# Mutating a minibinder against an iron-sulfur cluster assembly protein

The target, an iron-sulfur cluster assembly protein: MFTRLLRPGLQNSARLTTKRLYHPKVIDHYTNPRNVGSLDKKLPNVGTGLVGAPACGDVMKLQIQVDDSGVIENVKFKTFGCGSAIASSSYMTELVRGKTLEDAARIKNTEIAKELSLPPVKLHCSMLAEDAIKAAIKDYQTKRKSTVLH

The starting minibinder: QEFKSAKEFKDWLKKQNPSQADFIDEIPLSFLAAFKKEGEFHLPDDENNEILIIKFKKEDGKWKVLSEKILPAQ

In silico complex, binder last:
């Protein structure tokens, strides 16, 4: 019974009806979020992206663990924000697992927003997830600069 | 529940969610200070399989918690 608050300070009856019609994937990722947790950010093979949309009250941490071949072998997230931010983070972790850094860096918010059918007022959640993966990749690559990269 | 600053709110939040305290610590005070005047936060807790939902209001530089709710997660 997530989102039991019928009028969570958002709007009128039409908004309440819209919330009851959330896309099944949003409901699934919110009630059963994947890969919630943390990785040790001090490890050289872990990249951490901490991003936020403070005016909207969303903070997202995404961490990737990269193998010697440049493939993302593990991913974890923590989020403090709205339900759509949780769903976007959860979905992003499934998108990037098993991808190379190059492929993960090409993921666009529009792909996330389309798959989750995010309403216009929640599109910033998909942007935040894109920002998070890019920040995590950048953090990892910065750590690798002191070593030989292939 | 009423707090004079983002720091007091953050410290309270950590006390309510010890399992998430390290993550809460990582949230910059500037992020919390820039939050809009009212809103609703959802915080997944993977250790307890719960989602914490907090409604808040900022008034005259003070943080007021209007409600807190815990939902079971899968």
């Amino acid at each position: 019974m997530f989102t039991r608050l019928l009028r969570p300070g958002l709007q009128n009856s039409a908004r309440l009806t819209t919330k009851r019609l959330y896309h099944p994937k949003v409901i699934d990722h919110y009630t059963n979020p994947r890969n919630v947790g943390s990785l040790d950010k001090k490890l050289p093979n872990v990249g951490t992206g901490l991003v936020g949309a403070p005016a909207c009250g969303d903070v997202m941490k995404l961490q990737i663990q990269v193998d010697d071949s440049g493939v993302i072998e593990n991913v974890k997230f923590k989020t403090f924000g709205c339900g759509s931010a949780i769903a976007s983070s959860s979905y992003m972790t499934e998108l990037v697992r098993g991808k190379t850094l190059e492929d993960a860096a090409r993921i666009k918010n529009t792909e996330i927003a389309k798959e989750l059918s995010l309403p216009p007022v929640k599109l910033h959640c998909s942007m935040l997830a894109e920002d998070a993966i890019k920040a995590a990749i950048k953090d990892y690559q910065t750590k690798r600069k002191s070593t030989v990269l292939h | 529940q009423e707090f004079k600053s983002a720091k007091e709110f953050k410290d309270w939040l950590k006390k309510q969610n010890p399992s998430q305290a390290d993550f809460i610590d990582e949230i910059p005070l500037s992020f919390l200070a820039a939050f809009k005047k009212e809103g609703e936060f959802h915080l997944p807790d993977d250790e307890n399989n719960e989602i914490l939902i907090i409604k808040f209001k900022k008034e005259d530089g003070k943080w007021k918690v209007l409600s807190e709710k815990i939902l079971p997660a899968q």

None of these binders was made or tested, so all structures and binding effects are predictions.

Trial 1. Swapping in E26F/I27F was predicted to leave a far weaker binder. Binder E26, in helix 2, had formed salt bridges with target K41 and K61, while neighboring I27 rested against target V59 and F80. The variant could not be placed reliably on the target. Losing the negative charge or crowding the site with two rings could each be responsible, and the starting design remained the parent.

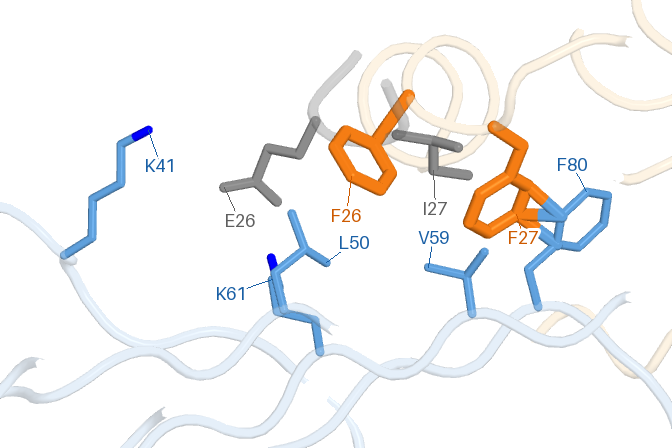
E26F/I27F near target K41, K61, V59 and F80, with old side chains in gray, new ones in orange and target residues in blue. The close-ups each come from a single predicted structure, whose polar contacts are dashed; only those that persist from model to model count as bonds in the text.

Trial 2. With S19Y, predicted affinity fell sharply. This binder loop position had no steady contact as serine and only grazed target K78 as tyrosine. The binder shifted, its F23 reached target V59, and its Q20 lost a hydrogen bond to target K78. The rearrangement may have cost more than the ring offered, and S19 stayed.

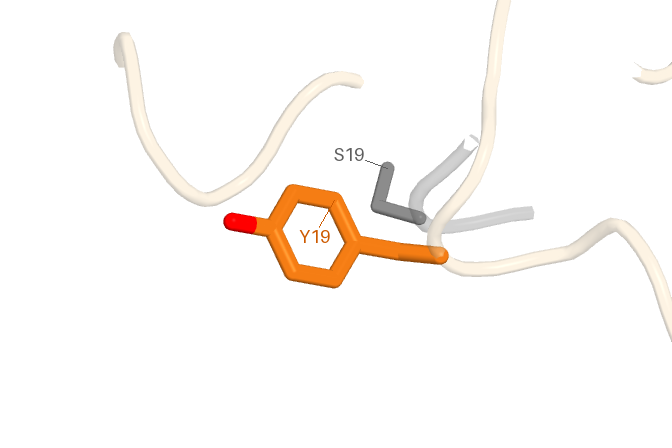
S19Y, with the old binder laid onto the new pose and no target residue close enough to draw.

Trial 3. A73L appeared to improve binding in the model. In the binder's C-terminal loop, alanine had only brushed target T31, whereas leucine packed against target P33. The longer side chain probably buried nonpolar surface that a methyl group could not reach. This variant became the parent.

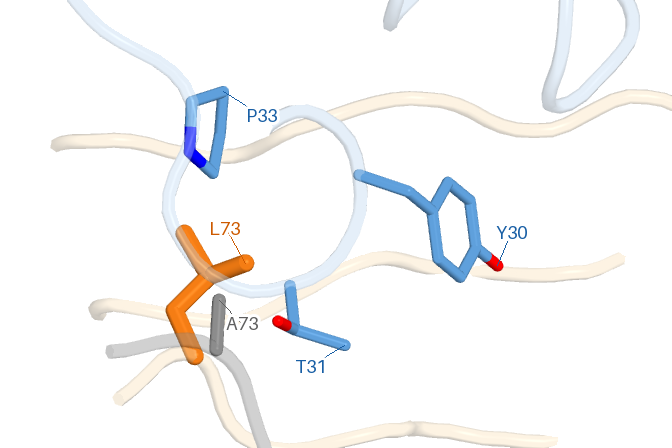
A73L beside target Y30, T31 and P33.

Trial 4. Following Q20Y/K36P, predicted affinity decreased relative to the parent. Binder loop residue 36, which had no steady partner as lysine, met target A55 and C56 as proline. Binder Y20 lay against target K78 without glutamine's hydrogen bond, and binder D46 lost its salt bridge to the same lysine. Those polar losses may have outweighed the added packing, and the pair was dropped.

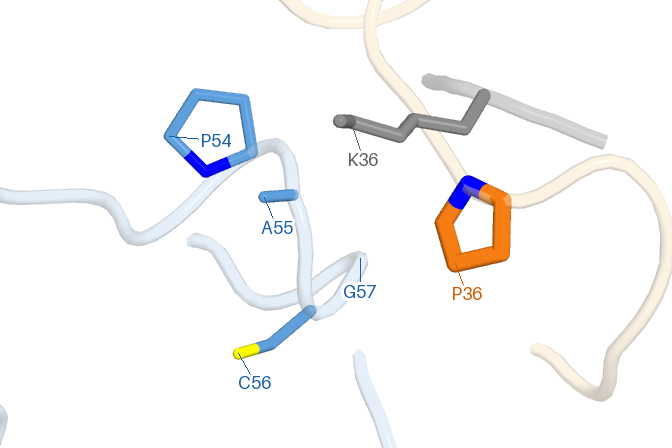
K36P beside target P54, A55, C56 and G57.

Trial 5. Swapping in S19Y, now alongside L73, again gave a weaker predicted binder. Neither serine nor tyrosine held a steady contact, and the only gain was binder H42 touching target G83. The contacts did not explain the decline, and the parent was kept.

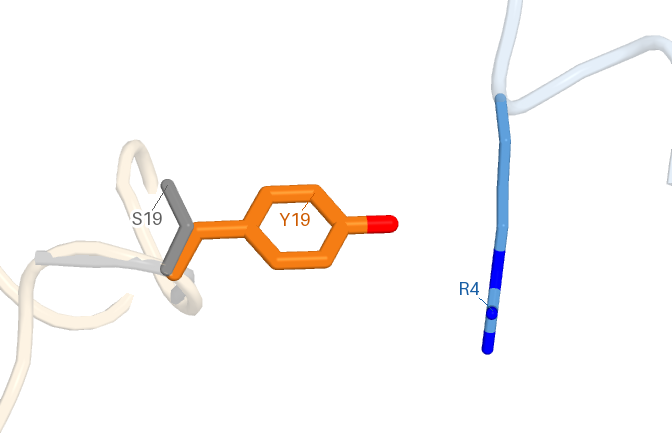
S19Y near target R4, with the old binder laid onto the new pose.

Trial 6. With Q20Y alone, computed affinity fell. Tyrosine again replaced a hydrogen bond to target K78 with packing, and binder D46 again lost its salt bridge. A new backbone hydrogen bond from binder S19 to K78 evidently did not compensate. This lysine seemed to prefer its original polar partners, so Q20 stayed.

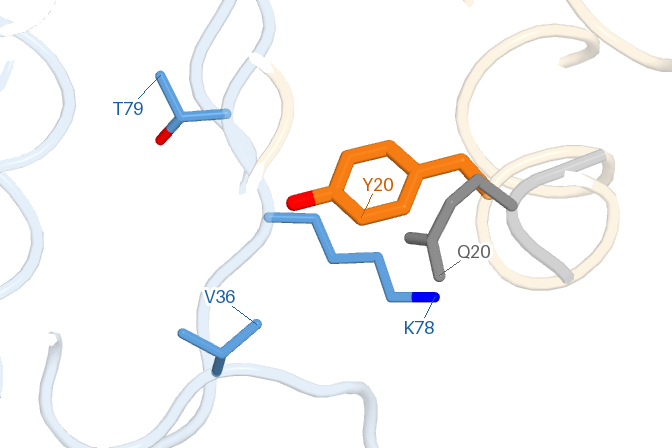
Q20Y beside target V36, K78 and T79.

Trial 7. L66D/L73A appeared to impair modelled binding and was discarded. Binder position 66, in strand 4, had no steady contact either way, while returning to A73 gave up target P33. The pose moved and binder D46 lost its salt bridge. The result fitted trial 3, although aspartate, a poor strand former, may also have contributed.

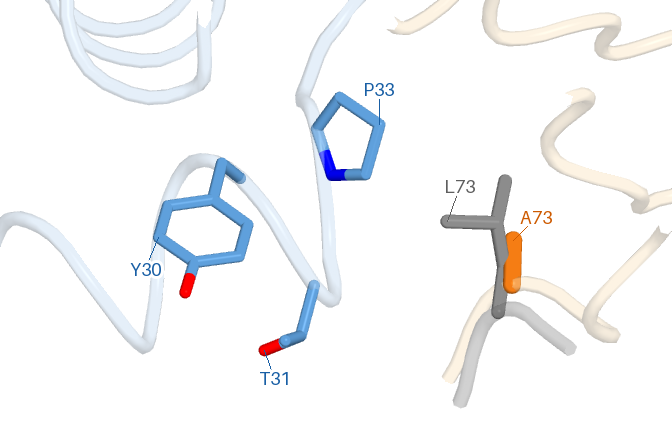
L73A beside target Y30, T31 and P33.

Trial 8. Predicted affinity decreased after P44A/D46P, so the parent stood. Binder P44, in strand 2, had touched target V36 and I86, but alanine reached only V36. Proline at binder loop position 46 also kept V36 but had no charge to pair with target K78. Either loss could have mattered.

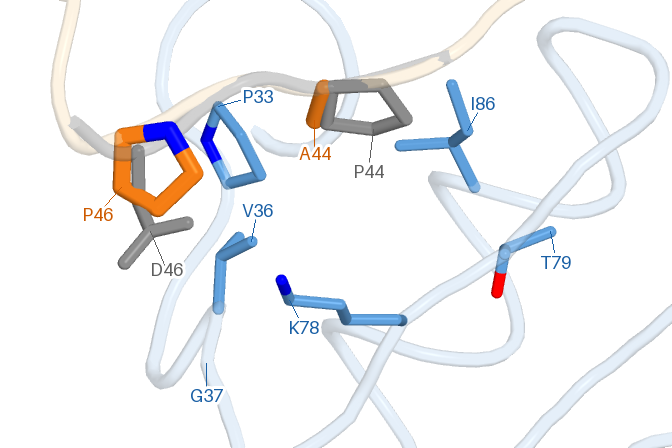
P44A/D46P near target V36, K78 and I86.

Trial 9. Swapping in F41V/I51F left a weaker predicted binder and was not kept. In binder strand 2, valine retained target F80 but lost the ring's contact with target G57, and adjacent H42 stopped packing against target G81. In strand 3, binder F51 added target P33 and I86 to its contact with Y30. Those gains perhaps could not repay a looser fit along strand 2.

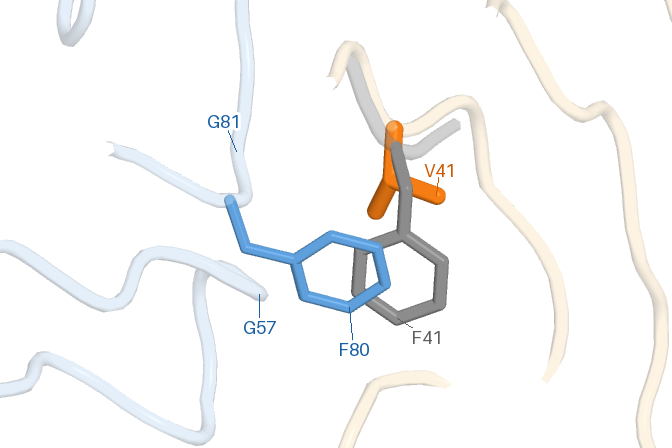
F41V beside target G57, F80 and G81.

Trial 10. With K69E, predicted affinity stayed about where it was. Neither residue at this position in binder strand 4 engaged the target steadily, which probably explained why reversing the charge mattered so little. The parent was unchanged.

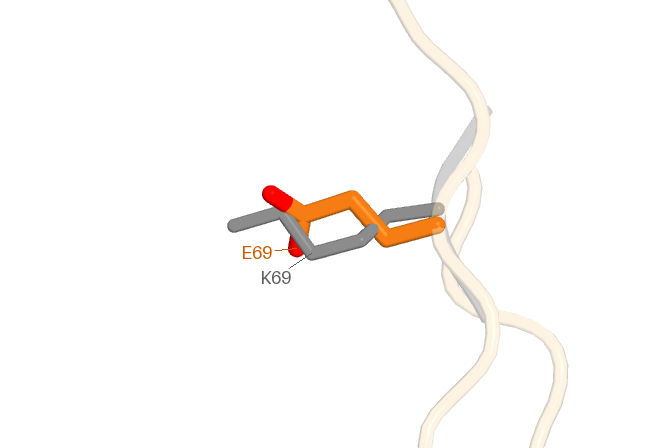
K69E, with no target residue close enough to draw.

Trial 11. H42L/P44L appeared to have little effect on computed binding. Binder L42 lost histidine's hydrogen bond to target Y30 but still packed against it and kept the backbone hydrogen bond to target G81. Binder L44 added target P33 and F77 to V36 and I86. Extra nonpolar contact may have balanced the polar loss, and neither mutation was carried forward.

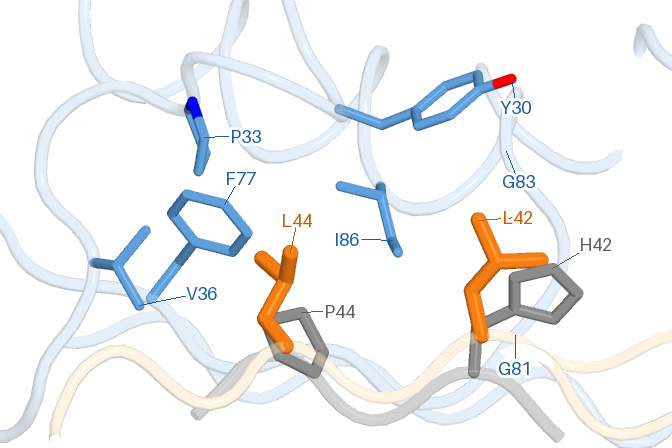
H42L/P44L near target Y30, P33, V36, F77, G81 and I86.

Trial 12. Predicted affinity dropped steeply following I27M/D46I, and the parent was retained. Binder M27 touched target V59 and F80 as isoleucine had, while binder I46 kept target V36 but could not form the salt bridge. The pose shifted and binder Q20 lost its hydrogen bond too. Stripping target K78 of both polar partners was a plausible cause, though methionine's share was unknown.

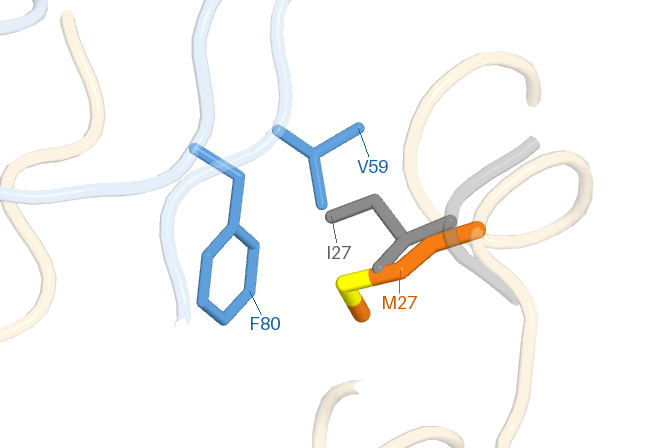
I27M beside target V59 and F80, with the old binder laid onto the new pose.

Trial 13. Swapping in F31W/Q74E produced a stronger predicted binder, which became the parent. In binder helix 3, F31 had covered target G52, P54 and V59, and tryptophan extended this to L50 and V51. At the binder's C-terminus, E74 lost glutamine's contacts with target T31, including a backbone hydrogen bond. The broader ring on a nonpolar patch looked the likelier source of the gain, but neither mutation was tried alone.

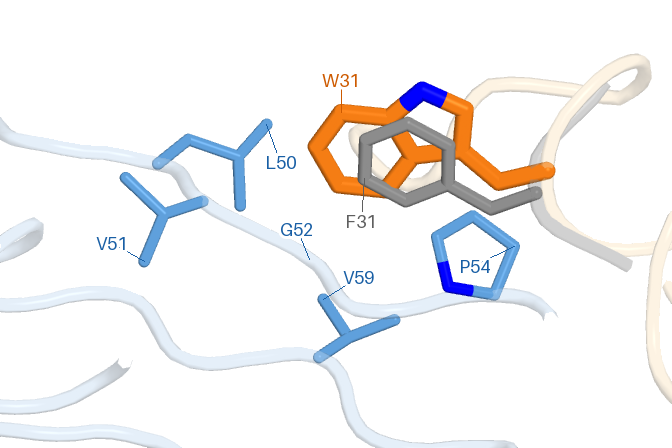
F31W against target L50, V51, G52, P54 and V59.

Trial 14. With K36P/H42M, predicted affinity rose. Binder K36 had only skimmed target P54 and A55, whereas proline settled against A55, C56 and G57. Binder M42 gave up the hydrogen bond to target Y30 but packed against Y30, G83 and I86 and kept its backbone bond to G81. Binder E74 also regained the backbone bond to target T31. A stiffer loop and a flexible nonpolar side chain may both have helped, and the pair entered the parent.

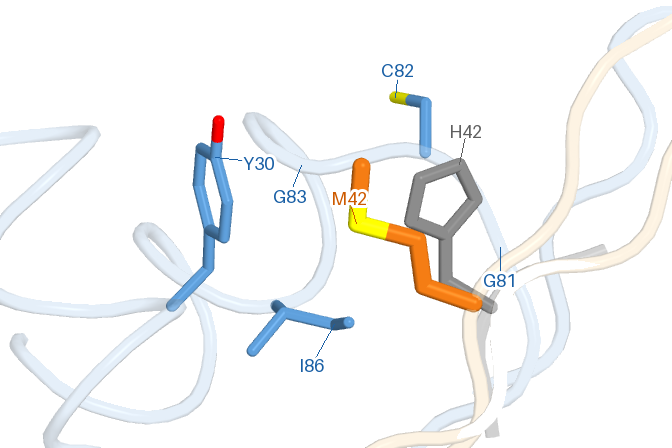
H42M beside target Y30, G81, C82, G83 and I86.

Trial 15. F23M appeared to impair modelled binding severely. Binder F23, in helix 2, had spanned target V59, K61, K78, T79 and F80. Methionine kept all but V59, yet binder F35 also lost V59 and binder Q20 lost its hydrogen bond to K78. A flat, rigid ring probably filled this site and supported its neighbors better than a flexible chain, so F23 stayed.

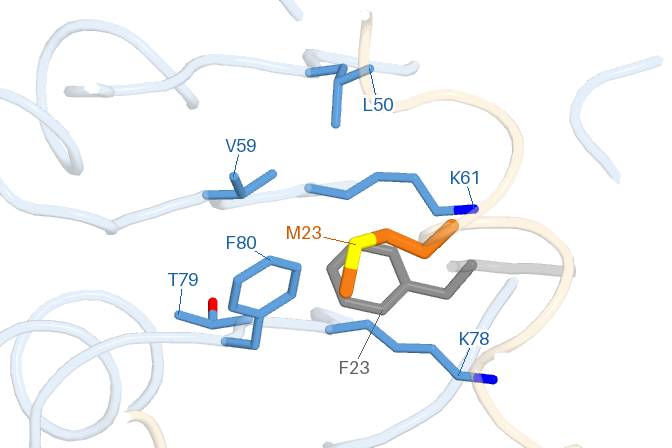
F23M among target L50, V59, K61, K78, T79 and F80.

Trial 16. Compared with the parent, predicted affinity decreased greatly after E26L/A34L, and the pair was set aside. Binder E26 had paired with target K41 and K61, while A34 in helix 3 lay just within reach of target P54 and A55. No dependable pose emerged. As in trial 1, removing the glutamate was a reasonable suspect, but again it came with a second mutation.

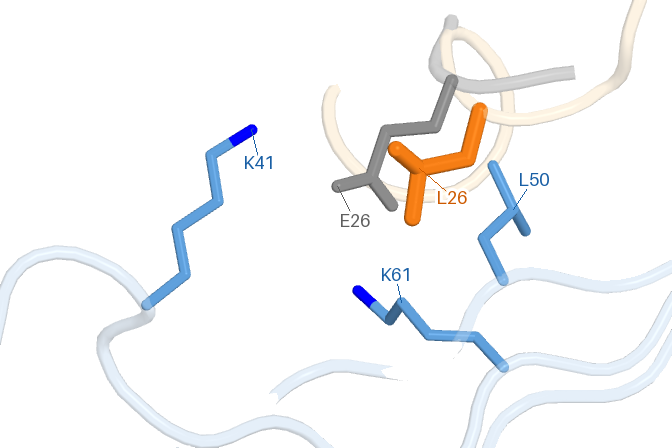
E26L near target K41, L50 and K61, with the variant laid onto the earlier design's pose.

Trial 17. Swapping in F23M/W31F left a much weaker predicted binder and was rejected. Binder M23 now missed target K61 and F80, and binder F31 fell short of target L50 and V51. Binder P36 and F41 also lost target G57. Since F23M alone had caused a large predicted drop, this trial said little about position 31.

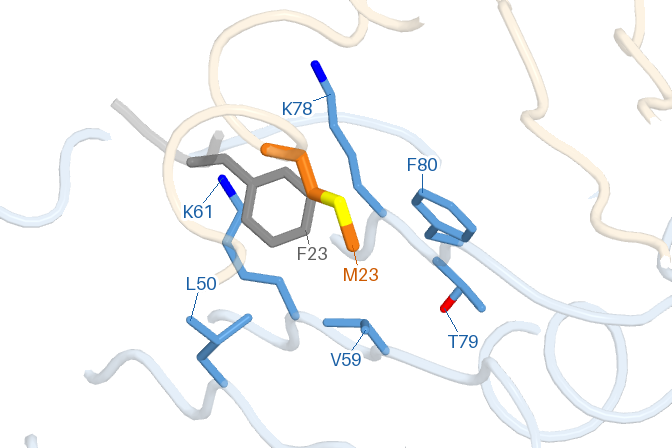
F23M with target L50, V59, K61, K78, T79 and F80.

Trial 18. With S19Y/F35M, computed affinity held roughly steady, and the parent stayed. Binder Y19 grazed target K78, as serine had. Binder loop residue F35 had touched target P54, G57, V59 and F80, but methionine kept only F80, while binder L32 gained F80 and binder F41 gained target D58. Such repacking may have compensated, though the contacts did not explain why Y19 was tolerated here.

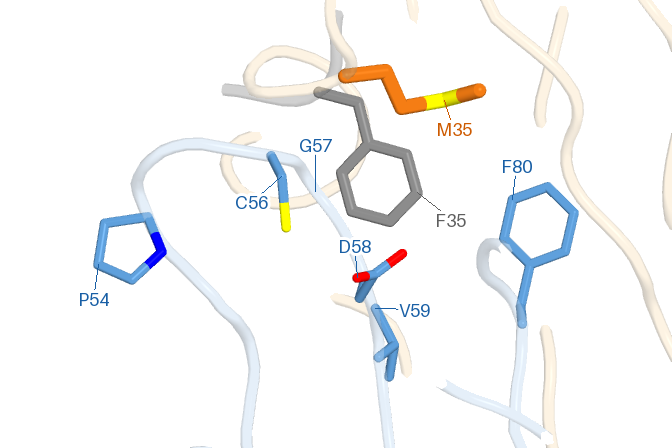
F35M near target P54, G57, V59 and F80.

Trial 19. W31F/L73A appeared to weaken predicted binding greatly and was not adopted. Binder F31 exchanged target L50 and V51 for A53 and G57, and binder A73 lost target T31 and P33. The pose shifted, with binder F35 leaving target P54 and V59. This agreed with trials 3 and 13 in favoring the larger side chains, without separating their contributions.

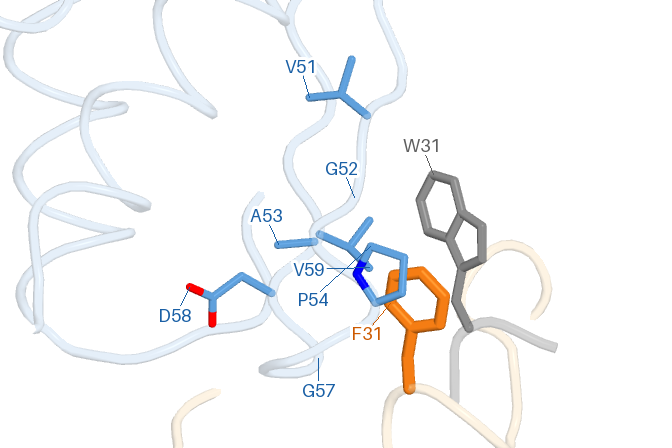
W31F near target V51, G52, A53, P54, G57 and V59.

The best design came from trial 14 and carried F31W/K36P/H42M/A73L/Q74E. It was predicted to bind far better than the start, with a confidently modelled interface.

Its sequence: QEFKSAKEFKDWLKKQNPSQADFIDEIPLSWLAAFPKEGEFMLPDDENNEILIIKFKKEDGKWKVLSEKILPLE

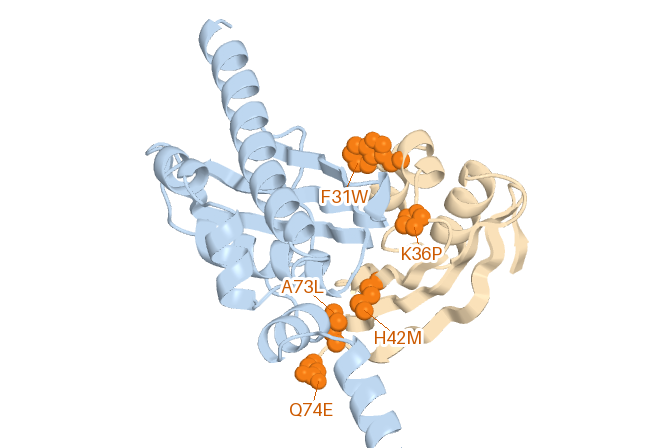
The final complex, with the target in pale blue, the binder in pale orange and side chains that differ from the start as orange spheres.

The predictions favored broad nonpolar coverage of the target around V59 and F80. The clearest requirement was the ring of binder F23, accompanied by I27, F35 and F41, although methionine at 35 was tolerated in one pair. Leucine at binder 73, reaching target P33, helped on its own. Tryptophan at 31 over target L50 to P54, proline at 36 against target A55 to G57, and methionine at 42 against target Y30 and I86 were each favored as part of a pair. Position 42 kept its backbone bond to target G81 with every side chain tried.

The predictions also favored polar partners for the target's lysines: binder E26 for K41 and K61, and binder Q20 and D46 for K78. Every variant that put a nonpolar or aromatic residue at one of those three positions had lower predicted affinity. Such swaps looked best avoided, along with removing the ring at 23, shrinking 73 to alanine, or adding tyrosine alone at 19.